# Fitting a helix to bacterial Immunity protein 22

The binder covers a varied stretch of Immunity protein 22: an exposed strand, with aromatic side chains and an acidic loop on one side, and helices joined by a short loop on the other. The design is a 78-residue minibinder that meets this surface with its third helix.

Target sequence: MRKINDGTPDKISVWAGNTTKSFEGFSEYFEGLEDPDSDCGIHRDFGCKFIDTDFFVSYMTAERRIVPIEELCTEVGCNSLETERAIVERCREIGLHEGNVICYYGNATFTESDPDYRYNDMVFIGTFDDPRKRKTR

Starting binder: YEEFLEEFERLLEELKKVLPNPEDYEREFRREFEEVQEEAEAGEEPEEYIRLEFRQVLSKVRNEIWKLQLRQRYARNQ

Predicted complex (target, then binder):
């Protein structure tokens, strides 16, 4: 029921949360994500065999410091401030006001069936429009 | 903008730790960073836009470091 779709231009999917795992422990979830035979944690949770690291990024704050969600969202490599603001607003709507980990998948949409499910201590924030164009003003 | 330069240099030092031959990556990332600096010096774009572009370059470097580290860890466990 959880399903990633990684062929959807102009979309970005975002997860964020709070972890007590070490950097190494947090990273184990992603080890082998480009290898279809690895069956790593993210493969199981996303229902896929391949995550493209040209589009997928994971970030943990220095020393796992908890920071305001507005600050955490600046680490998303989105194409516009409008998209960044939409991500922040969604975090606020679901009650996520601070965190120490965030990840995102460009050109991807994500469908979840259980809103209480945690993805490596993160919650699914949403899928957002993120068109590739230079913003002015 | 000096904070972006400080972070950029820090990230390049981290990149050198994970690559035996970082010269091509460093050259390309510096070119991208310098393009944003030139745009900032021209003064024709809003500050918010310039800051976003700096963050995009930093994100690219950070992502490259992350995926290289991830690949190295996975290879060790094979």
């Amino acid at each position: 029921m959880r399903k990633i779709n990684d062929g959807t231009p102009d979309k970005i999917s975002v997860w964020a949360g709070n972890t007590t795992k070490s950097f190494e422990g947090f990273s184990e979830y992603f080890e082998g994500l480009e290898d279809p035979d690895s069956d790593c944690g993210i493969h199981r949770d996303f229902g896929c065999k391949f995550i493209d690291t040209d589009f997928f990024v994971s970030y943990m704050t220095a020393e796992r410091r908890i920071v305001p969600i507005e600050e955490l969202c600046t680490e998303v490599g989105c194409n516009s401030l409008e998209t960044e603001r939409a991500i922040v607003e969604r975090c606020r709507e679901i009650g996520l006001h601070e965190g120490n980990v965030i990840c995102y998948y460009g050109n991807a949409t994500f469908t979840e069936s259980d809103p209480d499910y945690r993805y490596n201590d993160m919650v699914f924030i949403g899928t957002f429009d993120d068109p590739r164009k230079r913003k002015t003003r | 903008y000096e904070e972006f330069l400080e972070e950029f240099e820090r990230l390049l030092e981290e990149l050198k730790k994970v690559l035996p031959n970082p010269e091509d990556y460093e050259r390309e990332f510096r070119r991208e960073f310098e393009e944003v600096q030139e745009e900032a010096e021209a003064g024709e774009e809003p500050e918010e836009y310039i800051r976003l572009e700096f963050r995009q370059v930093l994100s690219k470097v950070r992502n490259e470091i992350w995926k290289l580290q991830l690949r190295q860890r996975y290879a060790r466990n094979q």

All structures and binding outcomes here are computational estimates, and none has been measured. Each variant is built on, and compared with, the parent sequence, meaning the best design so far. Residues belong to the binder unless marked as the target's, and mutations lie in helix 3 unless placed elsewhere.

## Along the third helix

Problem: What does Leu52Met + Gln56Met + Leu70Ala do?

Solution: Predicted binding is greatly reduced, and the binder has no reliable placement. Methionine cannot replace Gln56's hydrogen bond to the backbone of target Cys78, and alanine is probably too short to cover target Ser27, Phe30 and Glu31 as Leu70 does.

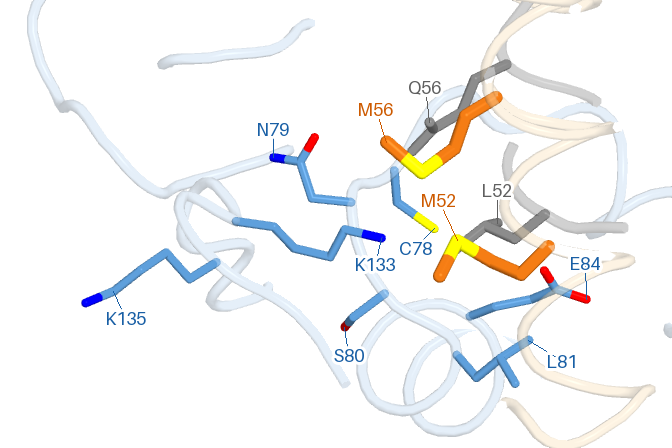
Leu52Met and Gln56Met near target Cys78 and Ser80, with old side chains gray, new ones orange and target residues blue. Only one of the repeated predictions is pictured each time, with dashes for its possible hydrogen bonds; the discussion ignores those that don't recur across predictions.

Problem: How does Glu48Ser + Leu52Met + Arg62Asp fare?

Solution: The modelled interaction gets much weaker, again with uncertain docking. Arg62 normally forms a salt bridge with target Glu75, so aspartate may turn attraction into repulsion.

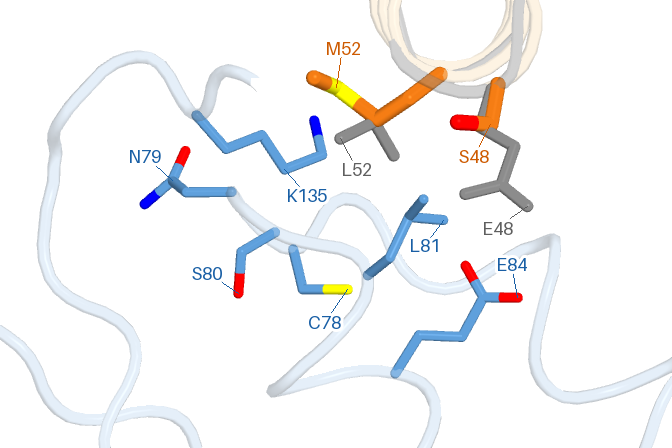
Leu52Met and Glu48Ser, overlaid on the parent's pose, near target Ser80 and Leu81.

Problem: What follows from Trp66Glu + Leu70Trp + Arg71His?

Solution: The combination is predicted to diminish binding sharply, leaving no dependable pose. A charge replaces the ring lying against target Phe30 and Phe56, and histidine is unlikely to preserve Arg71's salt bridge to target Glu34.

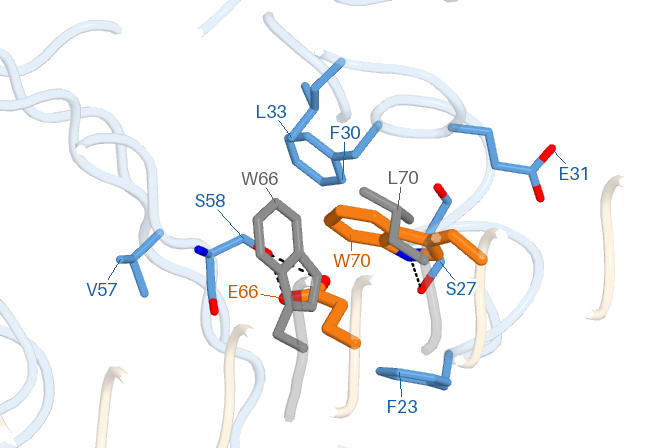
Trp66Glu and Leu70Trp near target Phe23, Phe30 and Glu31.

Problem: What about Glu53Lys + Trp66Phe + Leu70Tyr?

Solution: Predicted binding falls steeply. Tyrosine may fit poorly in Leu70's place, but the complex is too uncertain to show a cause.

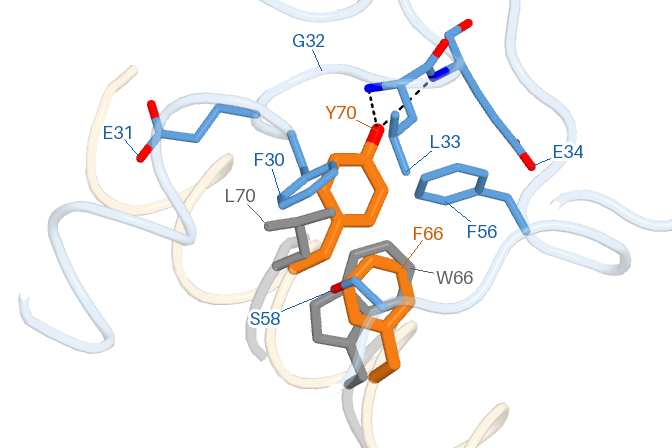
Leu70Tyr and Trp66Phe near target Phe30, Glu31 and Phe56.

## The central strand and its flanks

Problem: What happens with Asp24Gly + Ser59Val + Lys67Ile?

Solution: Predicted binding is greatly improved, and this variant becomes the parent sequence. Ser59's hydrogen bond to target Tyr104 gives way to valine nestling against target Val57, Glu75 and Val76, a patch that plausibly suits a small nonpolar group. Ile67 stays against target Thr53 but loses lysine's salt bridge to target Asp54. Gln56, Arg62 and Trp66 gain hydrogen bonds, while position 24, in helix 2, makes no lasting contact. No single mutation can take the credit.

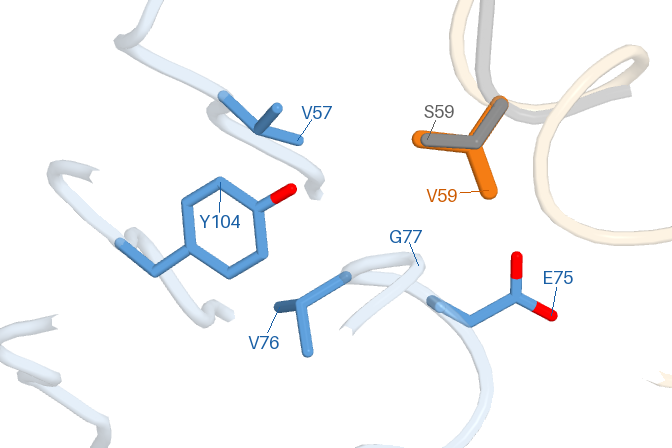
Ser59Val among target Val57, Glu75, Val76 and Tyr104.

Problem: How does Glu48Lys + Gln56Gly + Tyr74Asp compare?

Solution: The modelled interaction gets far weaker. Glycine loses Gln56's hydrogen bonds to target Gly77, Cys78 and Asn79. Tyr74 lies across the acidic loop and hydrogen bonds to target Asp35, whereas aspartate puts a like charge near target Glu31.

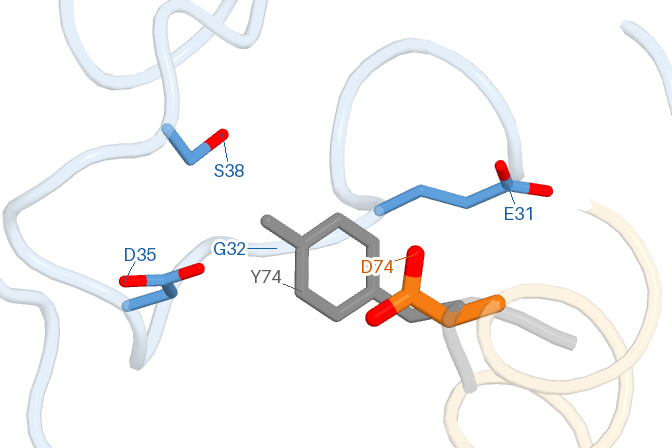
Tyr74Asp beside target Glu31 and Asp35.

Problem: What is the effect of Glu48Ala + Trp66Phe + Leu68Asp?

Solution: Predicted binding is essentially unchanged, so the parent sequence stays. Phe66 still meets target Phe23 and Ser58, though it lacks tryptophan's hydrogen bond to target Ser27. Ala48 only grazes target Leu81, and position 68 stays off the interface. The smaller ring appears tolerable.

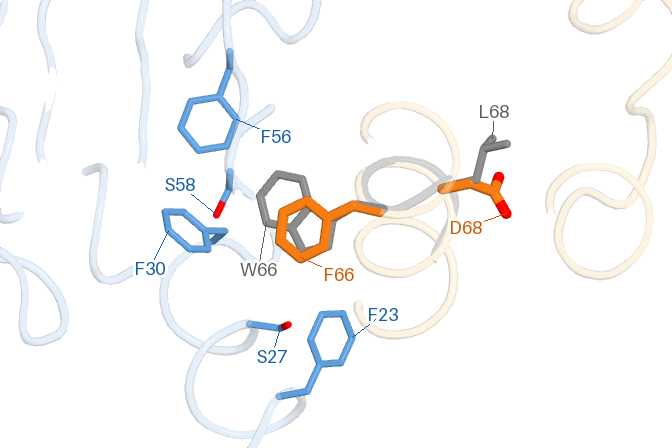
Trp66Phe and Leu68Asp, with target Phe23, Ser27 and Ser58.

Problem: Where does Glu44Asp + Leu52Lys + Leu70Phe lead?

Solution: Predicted binding is much reduced. Lys52 gains a salt bridge to target Glu84, but Phe70 leaves target Ser27 and Phe30 for Leu33, and Gln56 and Arg62 each lose a hydrogen bond. Loop residue 44 had little contact to lose. The new pairing may not compensate for a disturbed fit.

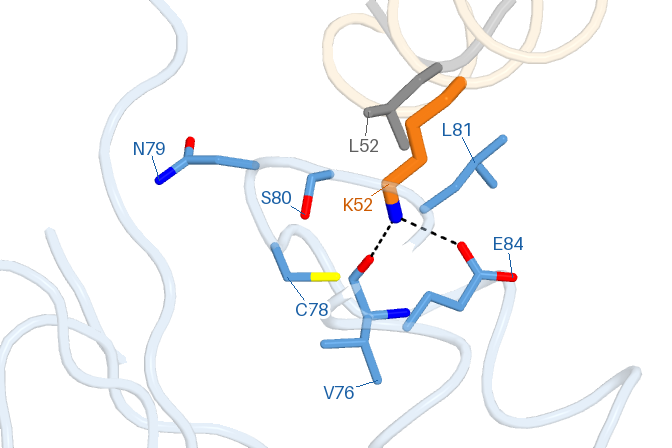
Leu52Lys near target Val76, Leu81 and Glu84.

## The acidic loop

Problem: What does Pro22Phe + Asn63Gln + Tyr74Arg change?

Solution: The modelled interaction weakens greatly. Glutamine, one carbon longer, loses Asn63's hydrogen bonds to the backbone of target Phe56 and Ser58, suggesting that reach matters. Arg74 pairs with target Asp35 but covers less of the loop. Position 22, in helix 2, stays clear of the target.

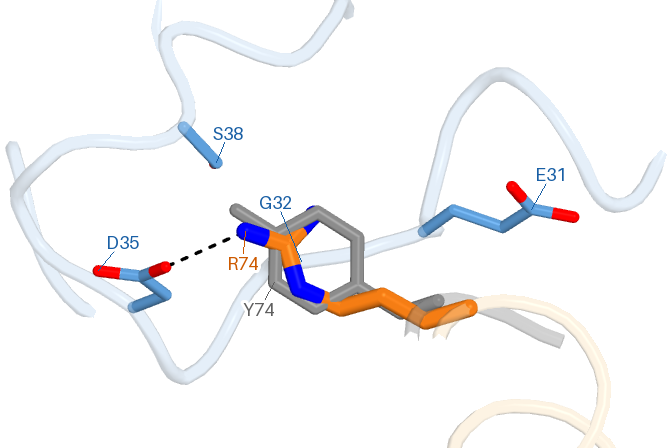
Tyr74Arg beside target Gly32 and Asp35.

Problem: And Glu64Leu + Trp66Phe + Tyr74Arg?

Solution: This set is predicted to diminish binding. Position 64 has no stable contact, and Phe66 remains against target Phe23 and Phe30. Since Trp66Phe is tolerated in an earlier variant, suspicion falls on Arg74, which loses contact with target Glu31 and Ser38.

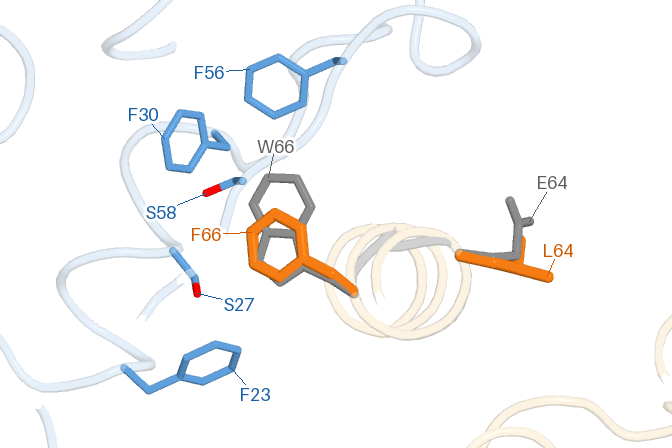
Trp66Phe and Glu64Leu, with target Phe23 and Phe30.

Problem: How does Glu48Ala + Glu53Leu + Tyr74Arg turn out?

Solution: Predicted binding is reduced. Ala48 still touches target Leu81, and Leu53 brushes target Arg134. Arg74 again bridges to target Asp35 while missing Ser38, hinting that tyrosine's broad ring is worth more here than an opposite charge.

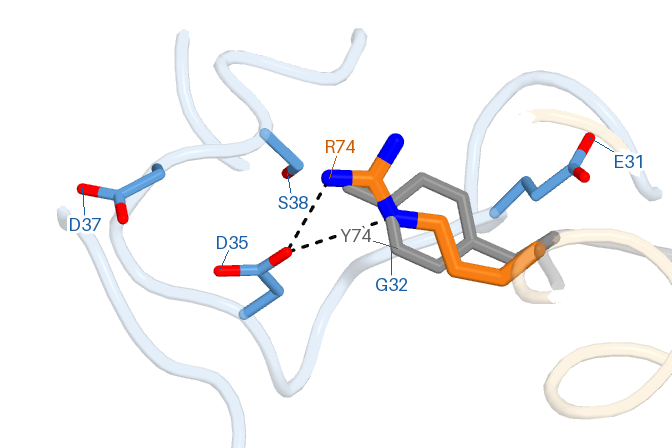
Tyr74Arg near target Glu31, Asp35 and Ser38.

## The charged rim and aromatic patch

Problem: What comes of Glu45Phe + Arg62Glu + Arg73Leu?

Solution: The modelled interaction gets much weaker. Glu62 sits near the like charge of target Glu75, and Leu73 touches target Glu31 without arginine's salt bridge. Loop residue 45 trades a hydrogen bond to target Thr136 for contact with target Arg137.

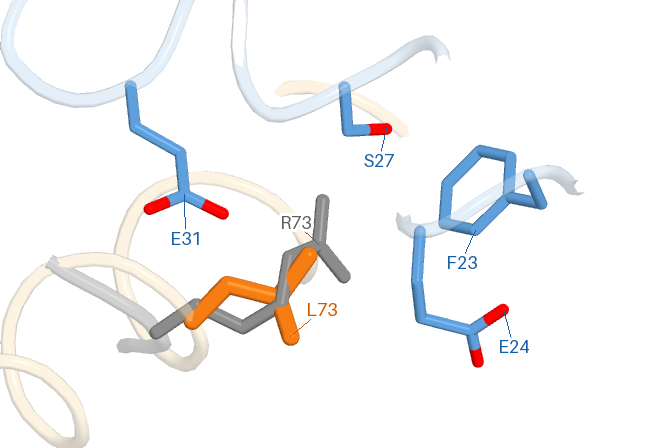
Arg73Leu near target Ser27 and Glu31.

Problem: What does Glu48Ala + Tyr49Glu + Trp66Phe bring?

Solution: It is predicted to boost binding, and all three mutations enter the parent sequence. Glu49 forms a salt bridge with target Lys133, which tyrosine merely leans against. Ala48 and Phe66 behave as in the neutral variant containing Leu68Asp, so the new charge pair is a likely, though not isolated, contributor.

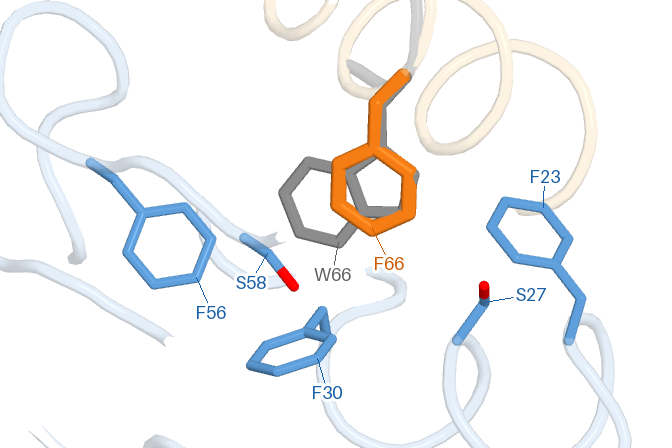
Trp66Phe near target Phe23 and Ser58.

Problem: How does Glu39Arg + Arg62Ile + Arg71Ile perform?

Solution: Predicted binding drops sharply. Ile62 still touches target Tyr59 but loses both polar links to target Glu75, and Ile71 gives up target Glu34 and Thr53. Nonpolar groups seem poor substitutes beside these acids. Position 39, in helix 2, makes no persistent contact.

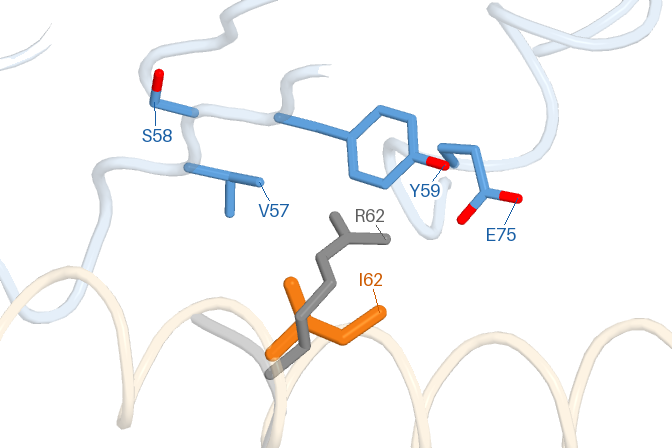
Arg62Ile beside target Tyr59 and Glu75.

Problem: What happens with Arg62Ala + Phe66Leu + Tyr74Leu?

Solution: The modelled interaction becomes far weaker, with no trustworthy docking. Removing a salt bridge and two aromatic rings probably strips away too much of the interface.

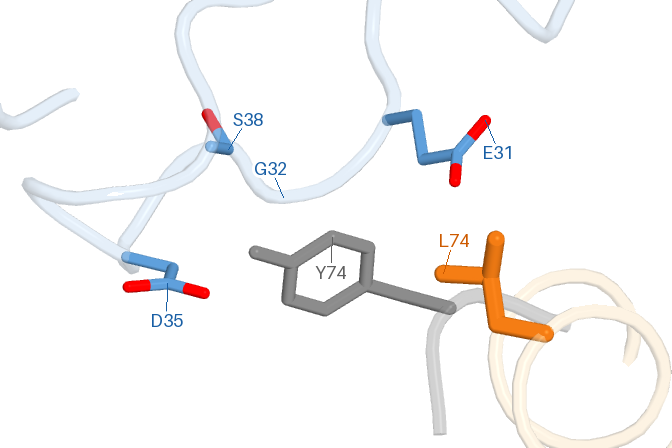
Tyr74Leu near target Gly32 and Asp35.

## The supporting helices and polar contacts

Problem: What about Tyr1Phe + Leu11Arg + Glu39Leu?

Solution: The modelled interaction gets stronger, and this becomes the parent sequence. These positions, at the N terminus and in helices 1 and 2, have no sustained target contact before or after. Gln56 regains a hydrogen bond to the backbone of target Gly77, but the mutations' own contacts do not explain the gain.

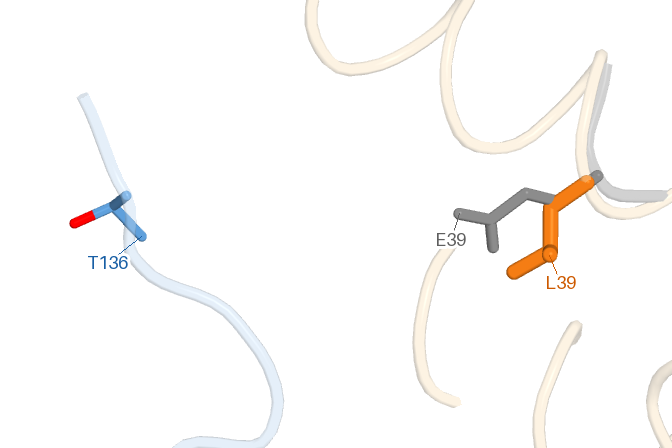
Glu39Leu, shown with target Thr136.

Problem: How does Lys60Ala + Arg71Lys + Tyr74Leu fare?

Solution: Predicted binding is reduced. Lys71 keeps the charge but scarcely reaches target Glu34 and Thr53, and Leu74 only skims target Gly32 and Asp35. Position 60 stays out of contact. Length and shape appear to matter alongside charge.

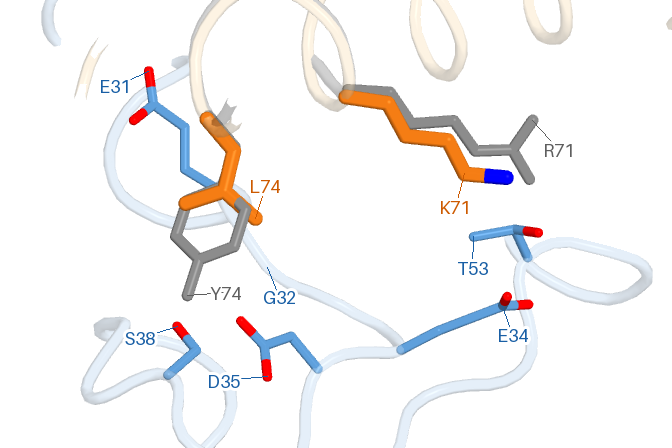
Tyr74Leu and Arg71Lys near target Glu34, Asp35 and Thr53.

Problem: What results from Arg55Leu + Gln56Glu + Asn77Ile?

Solution: These mutations are predicted to diminish binding greatly, and the pose is unresolved. Leucine cannot form Arg55's salt bridge with target Glu84, and glutamate lacks the hydrogen bond donor that Gln56 offers the target's short loop.

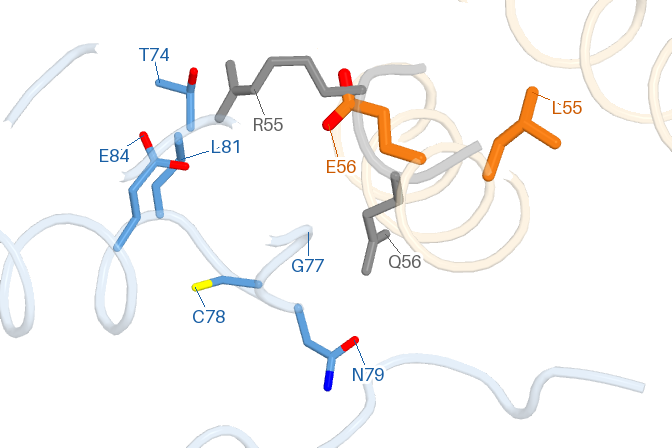
Gln56Glu and Arg55Leu, overlaid on the parent's pose, near target Cys78, Asn79 and Glu84.

Problem: What does Glu49Tyr + Lys60Met + Arg62Thr do?

Solution: Predicted binding is much reduced. Tyr49 rests against target Arg134 instead of pairing with target Lys133, and short Thr62 loses target Tyr59 and Glu75. Met60 adds no contact, so the two missing salt bridges are plausible causes.

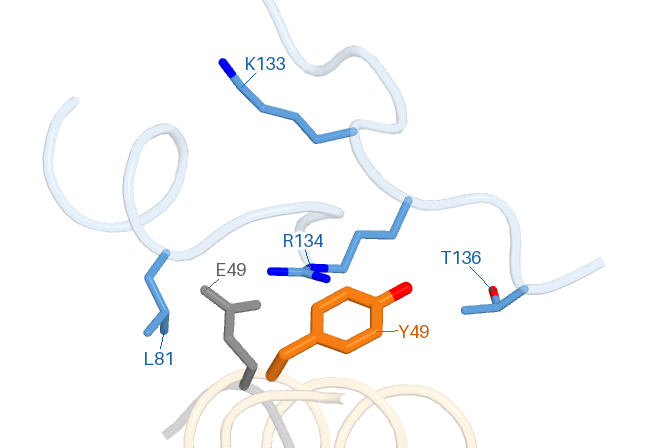
Glu49Tyr near target Lys133 and Arg134.

## The whole interface

The best design carries Tyr1Phe + Leu11Arg + Asp24Gly + Glu39Leu + Glu48Ala + Tyr49Glu + Ser59Val + Trp66Phe + Lys67Ile, and its predicted binding is greatly improved over the start.

Final binder: FEEFLEEFERRLEELKKVLPNPEGYEREFRREFEEVQELAEAGEEPEAEIRLEFRQVLVKVRNEIFILQLRQRYARNQ

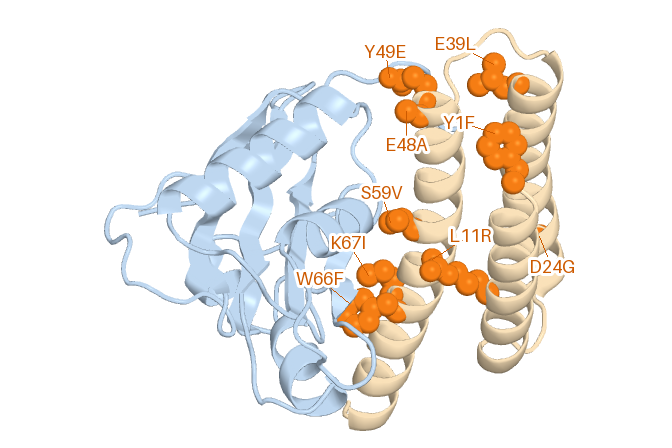
The final complex, with the target pale blue, the binder pale orange and side chains that differ from the start as orange spheres.

Because mutations arrive in threes, preferences at single positions remain inferences. The predictions favor a helix with a nonpolar middle: Val59 against target Val57 and Val76, Ile67 against target Thr53, phenylalanine or tryptophan at 66 beside target Phe23, and Leu70 over target Phe30. They also favor two amides that reach the target's backbone, Gln56 at the short loop and Asn63 at the strand, with Tyr74 covering the acidic loop.

Around this core, the models prefer complementary charges. Arg55, Arg62, Arg71 and Arg73 pair with target Glu84, Glu75, Glu34 and Glu31, respectively, while Glu49 and Glu53 meet target Lys133 and Arg134. The predictions argue against placing acids at 62 or 74, shortening the arginines, altering either amide, or replacing Leu52, Leu70 or Tyr74, even when the replacement offers a new salt bridge.